A protein surface made largely of small and branched aliphatic side chains offers few groups for hydrogen bonds or salt bridges, so a binder has to tell apart patches that are chemically much alike. A helical site on a bacterial carboxymuconolactone decarboxylase family protein posed this problem for a 92-residue minibinder.

Target sequence: MNGNLSEIQAELIAIGAAVAAGCEPCLRTHVRQARAIGLTDAELRMAVAVARKVKETPARLILEAAERLLAQGTESPAPPSESGCCG

Starting binder: SNLYANVMVGIISASVAEIQEFVQFVIDNDDDDFSDEVREHFEYALEHVRAYIDLLEDLQANEDLDDDEEEAVEDVIDQLEELEEKLEDLLS

Computed backbone of the complex, before any changes:
Amino acid sequence: MNGNLSEIQAELIAIGAAVAAGCEPCLRTHVRQARAIGLTDAELRMAVAVARKVKETPARLILEAAERLLAQGTESPAPPSESGCCG
Amino acid sequence: SNLYANVMVGIISASVAEIQEFVQFVIDNDDDDFSDEVREHFEYALEHVRAYIDLLEDLQANEDLDDDEEEAVEDVIDQLEELEEKLEDLLS
Repeated sequence: MNGNLSEIQAELIAIGAAVAAGCEPCLRTHVRQARAIGLTDAELRMAVAVARKVKETPARLILEAAERLLAQGTESPAPPSESGCCG
Repeated sequence: SNLYANVMVGIISASVAEIQEFVQFVIDNDDDDFSDEVREHFEYALEHVRAYIDLLEDLQANEDLDDDEEEAVEDVIDQLEELEEKLEDLLS
């Protein structure tokens, strides 16, 4: 068995959490530990990409909500919030 | 297994735990009413909880999940919905 899947997931999650928290010392430690158990650069980059999406989604949704609320203010001729499309 | 999905669920779970600890800390130290600053933090937490539900629902729609992965996602969604309800009650 090529290492414990649970251990692999735990290290990738720790890297993602360090990115989301903005903790560079945490990130440095967990990248070192992940490499020590054989995780690839591709796996590490994936964990970072997931962390970015987790961090960016609340920011995007709140900005979309703000645009909707400001469009309801009646004093602005702002267009209907098309940026609020969910997919 | 879907490693992408499992890592996303794990990262979101860590954030949920932090929010739960924050909310419990405030409740344990509540005098009477929450300060405006605390209420703003509850509102911010609620926005994150809602965003995480959206993310996980998108994950379910866009990824091929096995039964264990689907159960893990649903468990975290359930936790988020409970936290959403609790935050809404605290803010009401």

All structures and binding changes described here came from computer prediction, and none was measured at the bench. Each round applied one or more swaps to the running best, initially the starting binder.

In round 1, V7Y/L55I underperformed the start in silico and was dropped. The swaps put an aromatic ring on the binder's first helix and a β-branched side chain on its second. Neither design could be placed reliably on the target, so contacts could not explain the difference.

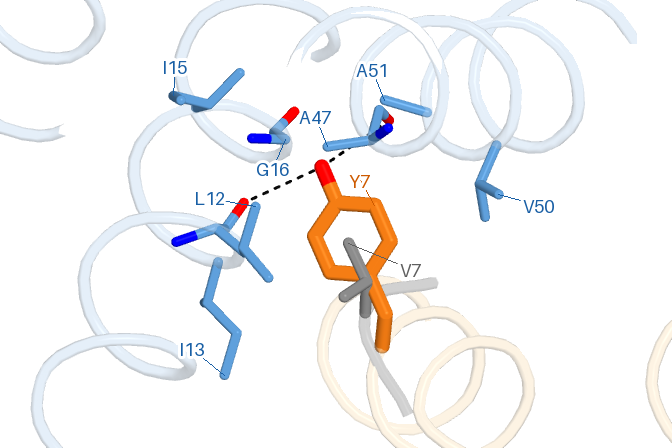
The V7Y swap is shown near target L12, I13, G16, A47 and V50, with the old side chain gray, the new one orange and target residues blue. In every panel, a dashed line is a polar contact in that particular model; the text goes by what most predictions agree on, which may be fewer bonds.

Round 2 tried I11Q on the first helix, and computed binding went down. An amide replaced a hydrocarbon, possibly removing useful nonpolar surface, but the binding geometry was again uncertain before and after. The start remained the running best.

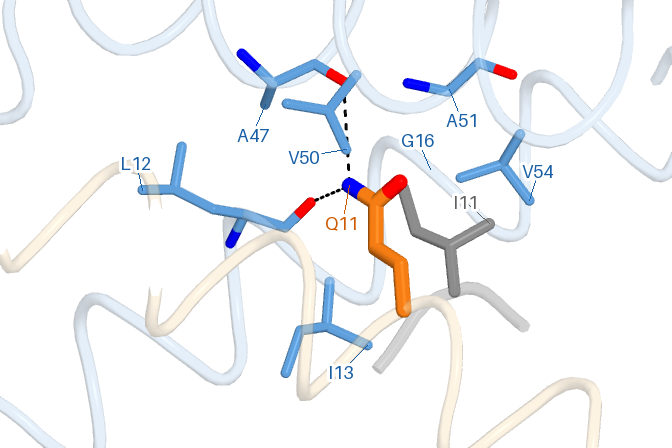
I11Q is shown with target I13, G16, V50, A51 and V54.

The pair N6M/Y52M ranked better in round 3 and became the running best. The binder now had a credible pose, in which M6 on its first helix grazed target Q9 and I13, while M52 on its second lay against target V54. Flexible, nonpolar methionine plausibly suited these aliphatic neighbors, although neither swap was tested alone.

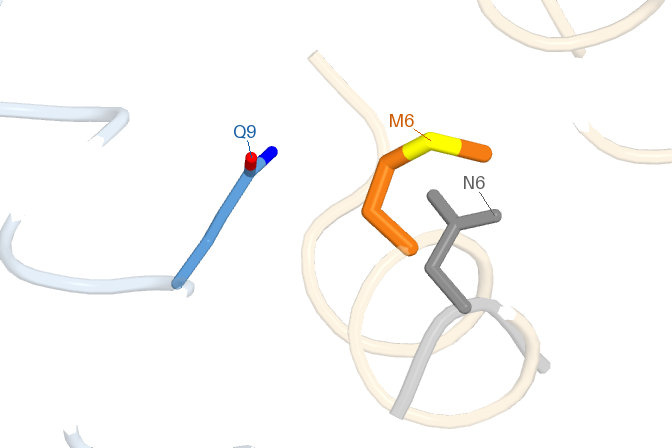
N6M is shown beside target Q9.

Round 4 combined Y4W/M6Q/Y44F, which ranked far worse and was discarded. Binder Y4 had rested on target M46 and V50, and binder Y44 had covered target P58 and L61 while hydrogen bonding to the P58 backbone. The variant had no dependable pose. Loss of the Y44 hydroxyl, the larger ring at position 4 or the polar amide at position 6 could each have contributed.

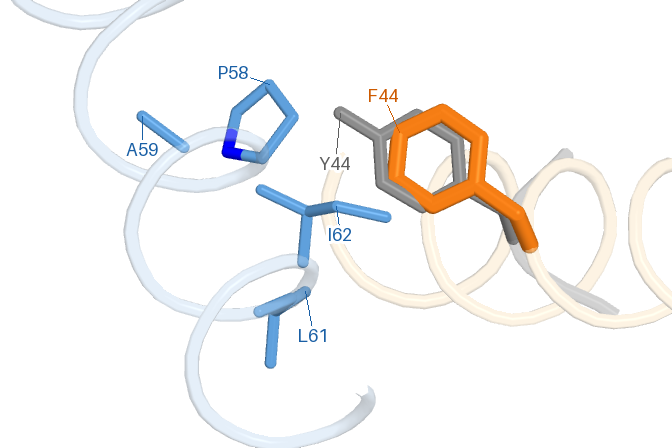
Y44F is shown with target P58, A59, L61 and I62.

With M8Q/G10P/I11G in round 5, computed binding fell sharply, and the running best stood. Binder M8 had contacted target V50, G10 had skimmed target I13, and I11 had nestled among target I13, G16, V50, A51 and V54. The swaps removed two hydrophobic side chains and put proline and glycine, both poor helix formers, side by side. Either effect might explain why the model could no longer place the binder.

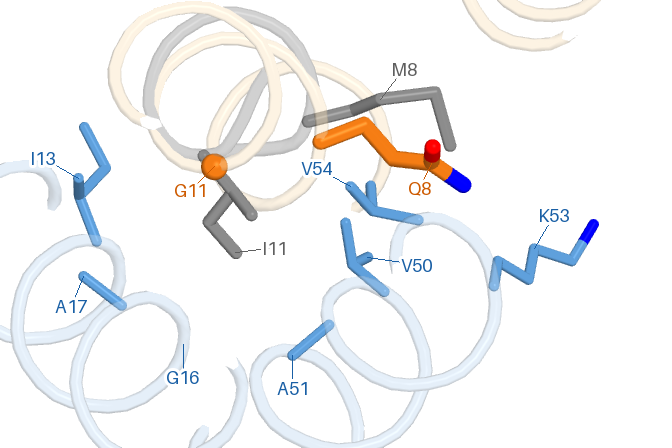
I11G and M8Q are shown on the earlier design's pose, near target I13, G16, V50, A51 and V54.

In round 6, E47I on the second helix was computed to be favorable and was kept. The glutamate had lain against target L61, whereas the isoleucine met target P58 and I62, and the pose shifted. Binder A51 gained contact with target P58, and binder L55 with target T57. In exchange, binder I11 left target V54, and binder Y44 lost both its hydrogen bond and its contact with target L61. Replacing a charge with hydrocarbon beside this nonpolar patch was apparently worth more than the interactions given up.

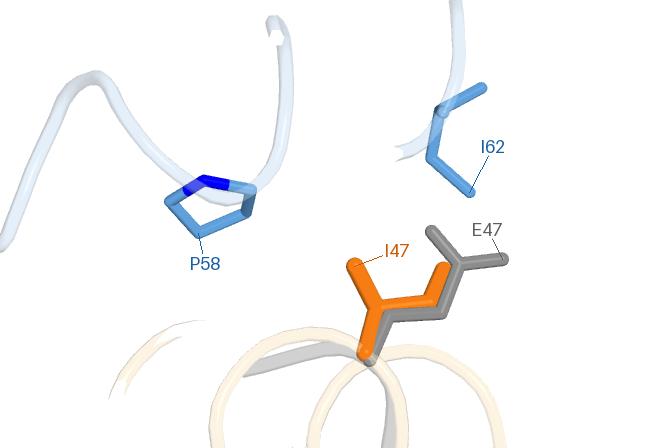
E47I is shown with target P58 and I62, the old binder overlaid on the new pose.

Round 7 introduced Y4G/I12F/R50E, which underperformed badly in silico and was rejected. Binder Y4 had covered target M46 and V50, I12 had leaned on target V54, and R50 had only brushed target L61. No reliable pose survived. Deleting the tyrosine ring was a likely cause, though it could not be separated from the added bulk at position 12 or the charge reversal at 50.

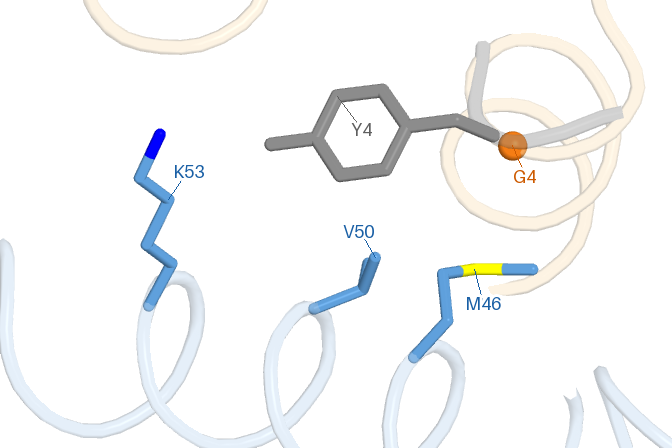
Y4G is shown on the earlier design's pose, with target M46, V50 and K53.

M52F/D64E outperformed the running best in silico in round 8 and replaced it. Binder F52 kept the methionine's contact with target V54, while loop residue 64 had no lasting contact in either form. Along the first helix, L3 gained target Q9, V7 traded target M46 for V50, and I11 regained target V54. The rigid ring may have seated the helices better, but a contribution from the loop could not be excluded.

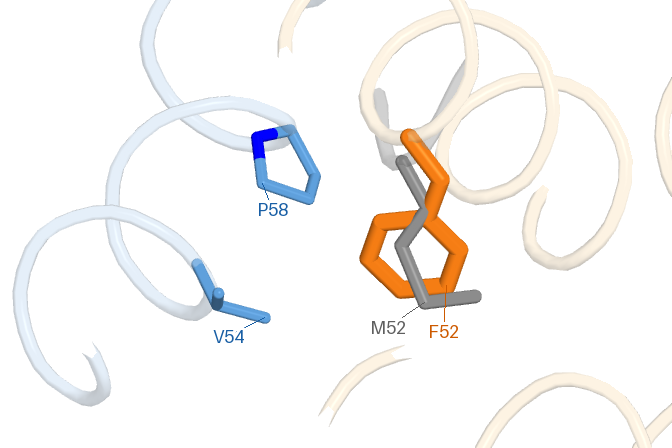
M52F is shown with target V54 and P58.

Round 9 tested L3A/I12L/I47P, and computed binding dropped steeply. Binder L3 had reached target I8, Q9, L12 and M46, I12 had touched target V54, and I47 had bridged target P58 and I62. Alanine has little of leucine's reach, and proline lacks the backbone NH that a helix uses, so both ends of the interface may have suffered. The variant had no trustworthy pose and was set aside.

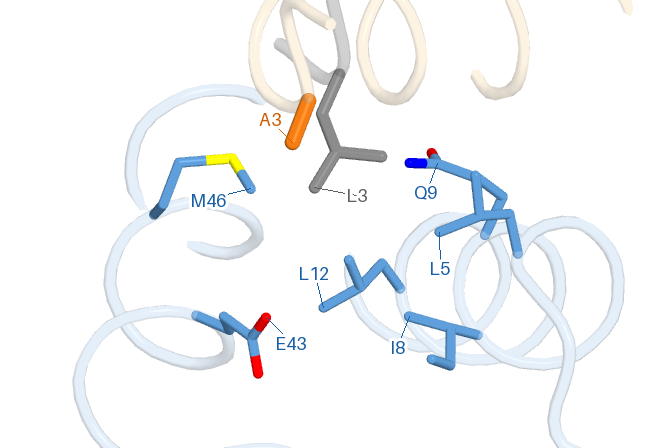
L3A is shown near target I8, Q9, L12 and M46.

Q20E, in round 10, left computed binding essentially unchanged and was not adopted. Neither the amide nor the acid at this first-helix position made a persistent target contact, which probably explained the indifference to charge.

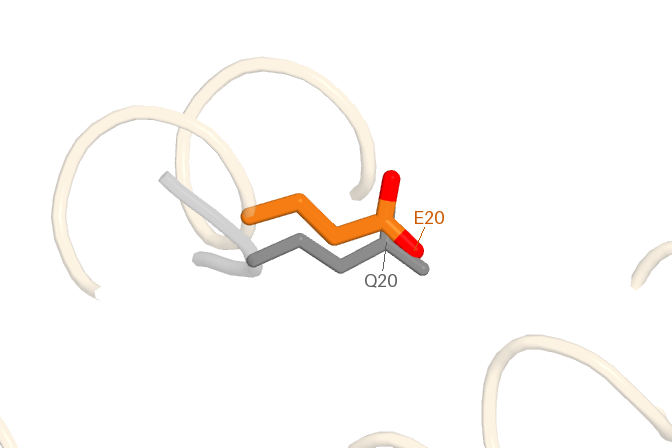
Q20E is shown with no target residue close enough to draw.

In round 11, H48Q/F52Y ranked better and was carried forward. The partners stayed the same, with binder residue 48 on target P58 and binder residue 52 on target V54, so contacts alone did not explain the gain. Position 52 had now returned to its original tyrosine, a reminder that a residue replaced in a favorable pair of swaps need not have been a liability.

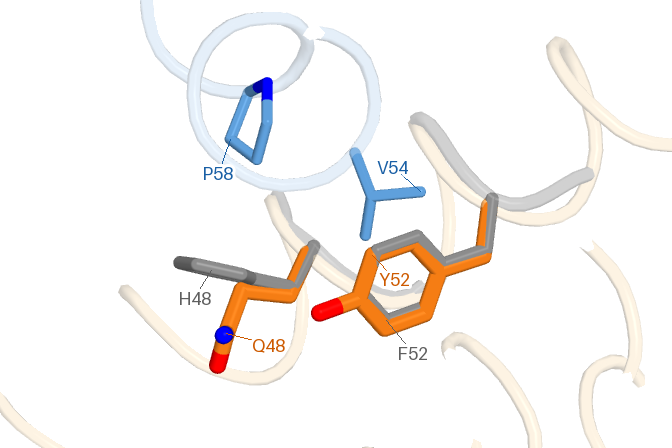
F52Y and H48Q are shown with target V54 and P58.

The round 12 pair, M8L/I12W, was computed to be strongly unfavorable and was abandoned. Binder M8 and I12, one turn apart, had sat on target V50 and V54, also one turn apart. After the swaps, the binder's position was uncertain. A branched leucine or a bulky indole may have spoiled the fit between helices, even though both are hydrophobic.

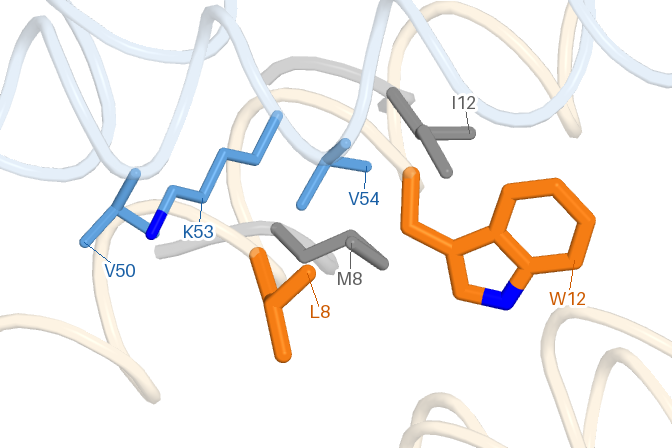
M8L and I12W are shown with target V50, K53 and V54.

Y4R/L55F ranked far worse in round 13, leaving the running best in place. Binder Y4 had lain across target M46 and V50, and binder L55 against target K53, V54 and T57. The variant could not be placed with confidence. Arginine brought charge to a nonpolar patch, and phenylalanine may have been too large for the leucine's space.

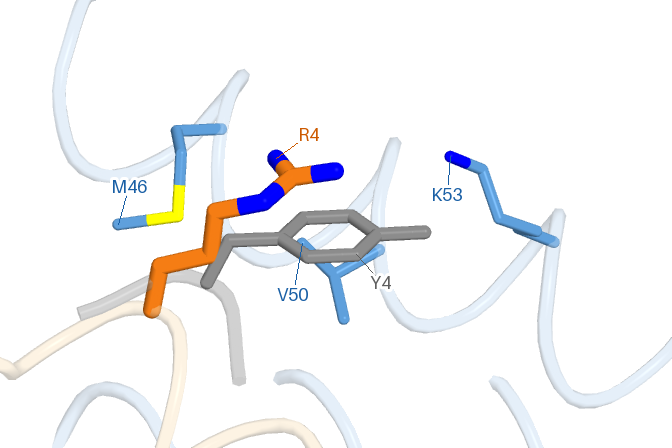
Y4R is shown with target M46, V50 and K53.

Round 14 made the swap A61E, which ranked about level and was not retained. This second-helix position had no stable contact with the target before or after, so the new carboxylate presumably faced solvent.

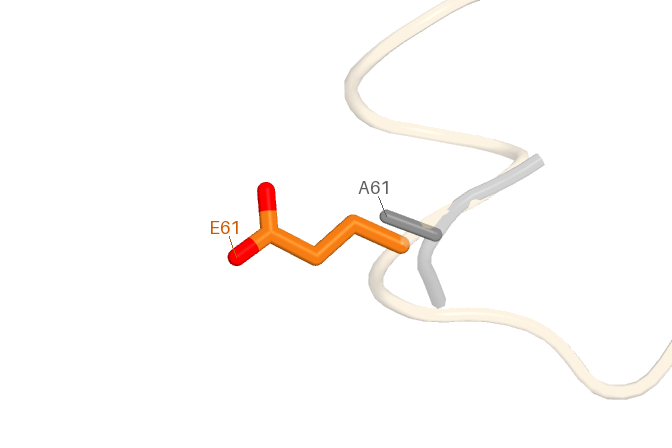
A61E is shown without target residues, none being near enough to draw.

In round 15, Y4N sent computed binding down by a large margin and was rejected. The tyrosine's contacts with target M46 and V50 disappeared, the asparagine found no consistent partner, and the binder adopted a different pose. This swap isolated position 4 and suggested that its ring helped anchor the binder. The earlier variants carrying tryptophan, glycine or arginine there were consistent with a preference for tyrosine, although each had other changes.

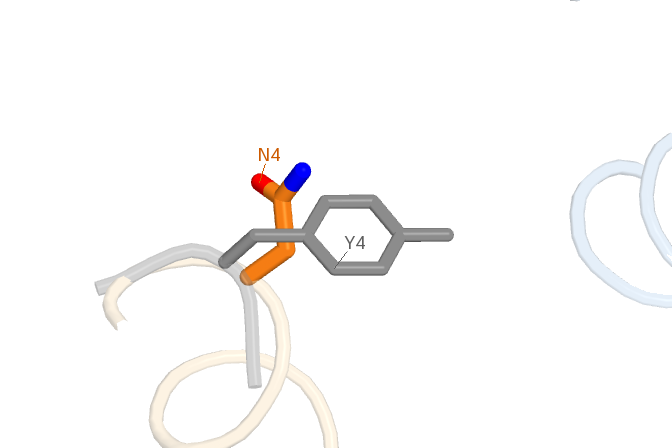
Y4N is shown with the old binder overlaid on the new pose and no target residue within drawing range.

G10V underperformed in silico in round 16 and was not kept. The valine pressed against target I13, which glycine had only grazed, but binder I11 lost target I13 and V50, and binder L3 lost target M46. The added bulk seemed to prop the first helix away, making a local contact at its neighbors' expense.

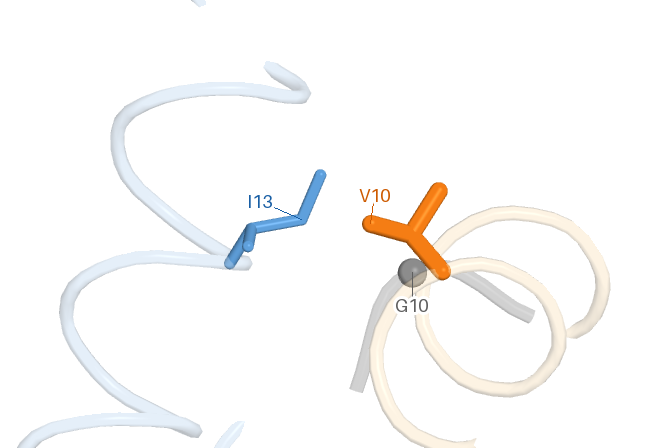
G10V is shown beside target I13.

Round 17 brought L3M/V7I/D54K, which ranked worse and was discarded. Binder M3 held target I8, L12 and M46 but lost Q9, while binder I7 held target L12 and V50 but lost A47. Binder residue 54 engaged the target steadily in neither form. Thinner packing along the first helix was a plausible cause.

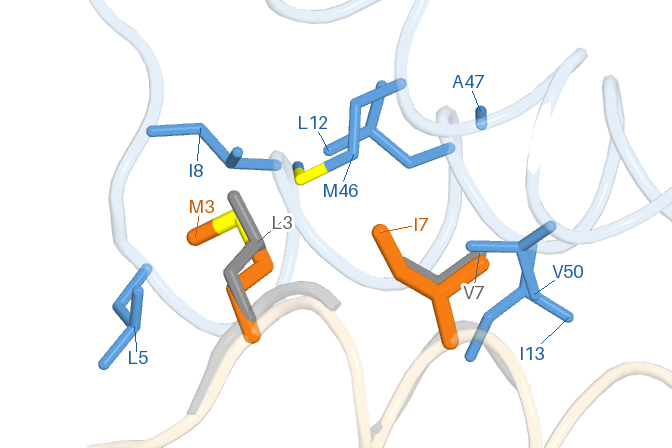
L3M and V7I are shown near target I8, L12, M46, A47 and V50.

With V7L/S15M/D54K in round 18, computed binding went up, and all three swaps were kept. Binder L7 retained target L12, A47 and V50 and added M46. Binder M15 reached target A20 and binder K54 lay against target L61, where serine and aspartate had made no lasting contact. Meanwhile, binder L3 lost target I8, Q9 and L12. Longer side chains, including the hydrocarbon stem of lysine, probably extended the nonpolar interface. No single swap could take the credit, and D54K had also appeared in the unfavorable set of round 17.

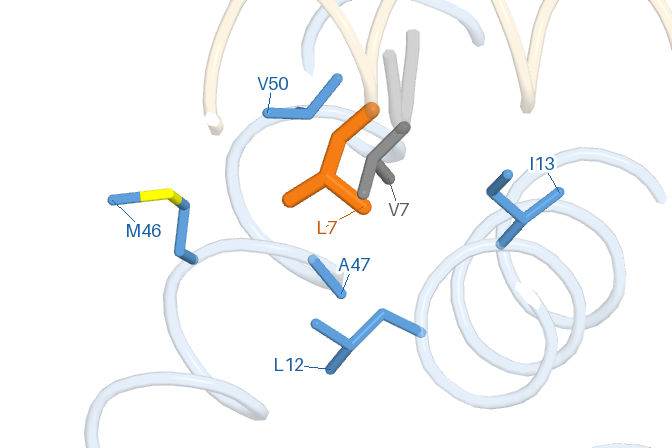
V7L is shown with target L12, I13, M46, A47 and V50.

The round 18 design was the overall best, ranking far better than the start and having a confidently predicted interface. It carried N6M/V7L/S15M/E47I/H48Q/D54K/D64E.

Final binder: SNLYAMLMVGIISAMVAEIQEFVQFVIDNDDDDFSDEVREHFEYALIQVRAYIKLLEDLQANEELDDDEEEAVEDVIDQLEELEEKLEDLLS

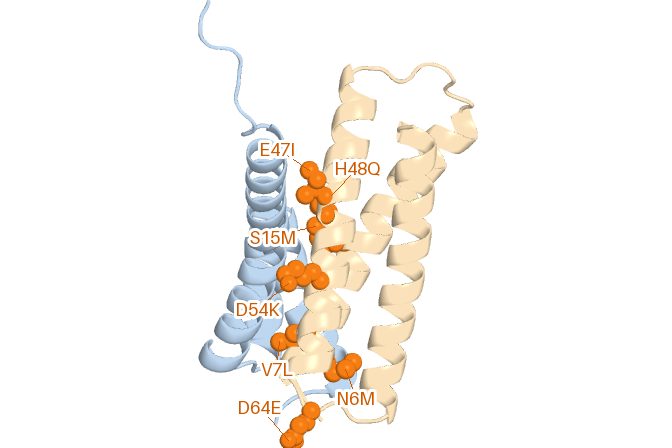
The whole final complex is shown with the target pale blue, the binder pale orange and side chains that differ from the start as orange spheres.

For this target, the predictions favored two helices presenting closely fitted, mostly nonpolar side chains. On the binder's first helix, they favored tyrosine at position 4, leucine at 7, methionine at 8 and isoleucine at 11 and 12, together covering the surface around target V50 and V54, with binder L3 and M15 at the edges. On the second, they favored an aliphatic residue over an acid at position 47, against target P58 and I62. Binder Q48, a small A51, an aromatic residue at 52, K54 and L55 completed the face along target K53 to L61.

The predictions disfavored a small polar residue at binder position 4, a polar one at 11 and valine's added bulk at 10. On the weaker evidence of combined swaps, they also disfavored proline within either helix and large rings at positions 7, 12 and 55. Adding negative charge away from the interface, at positions 20 and 61, made little computed difference.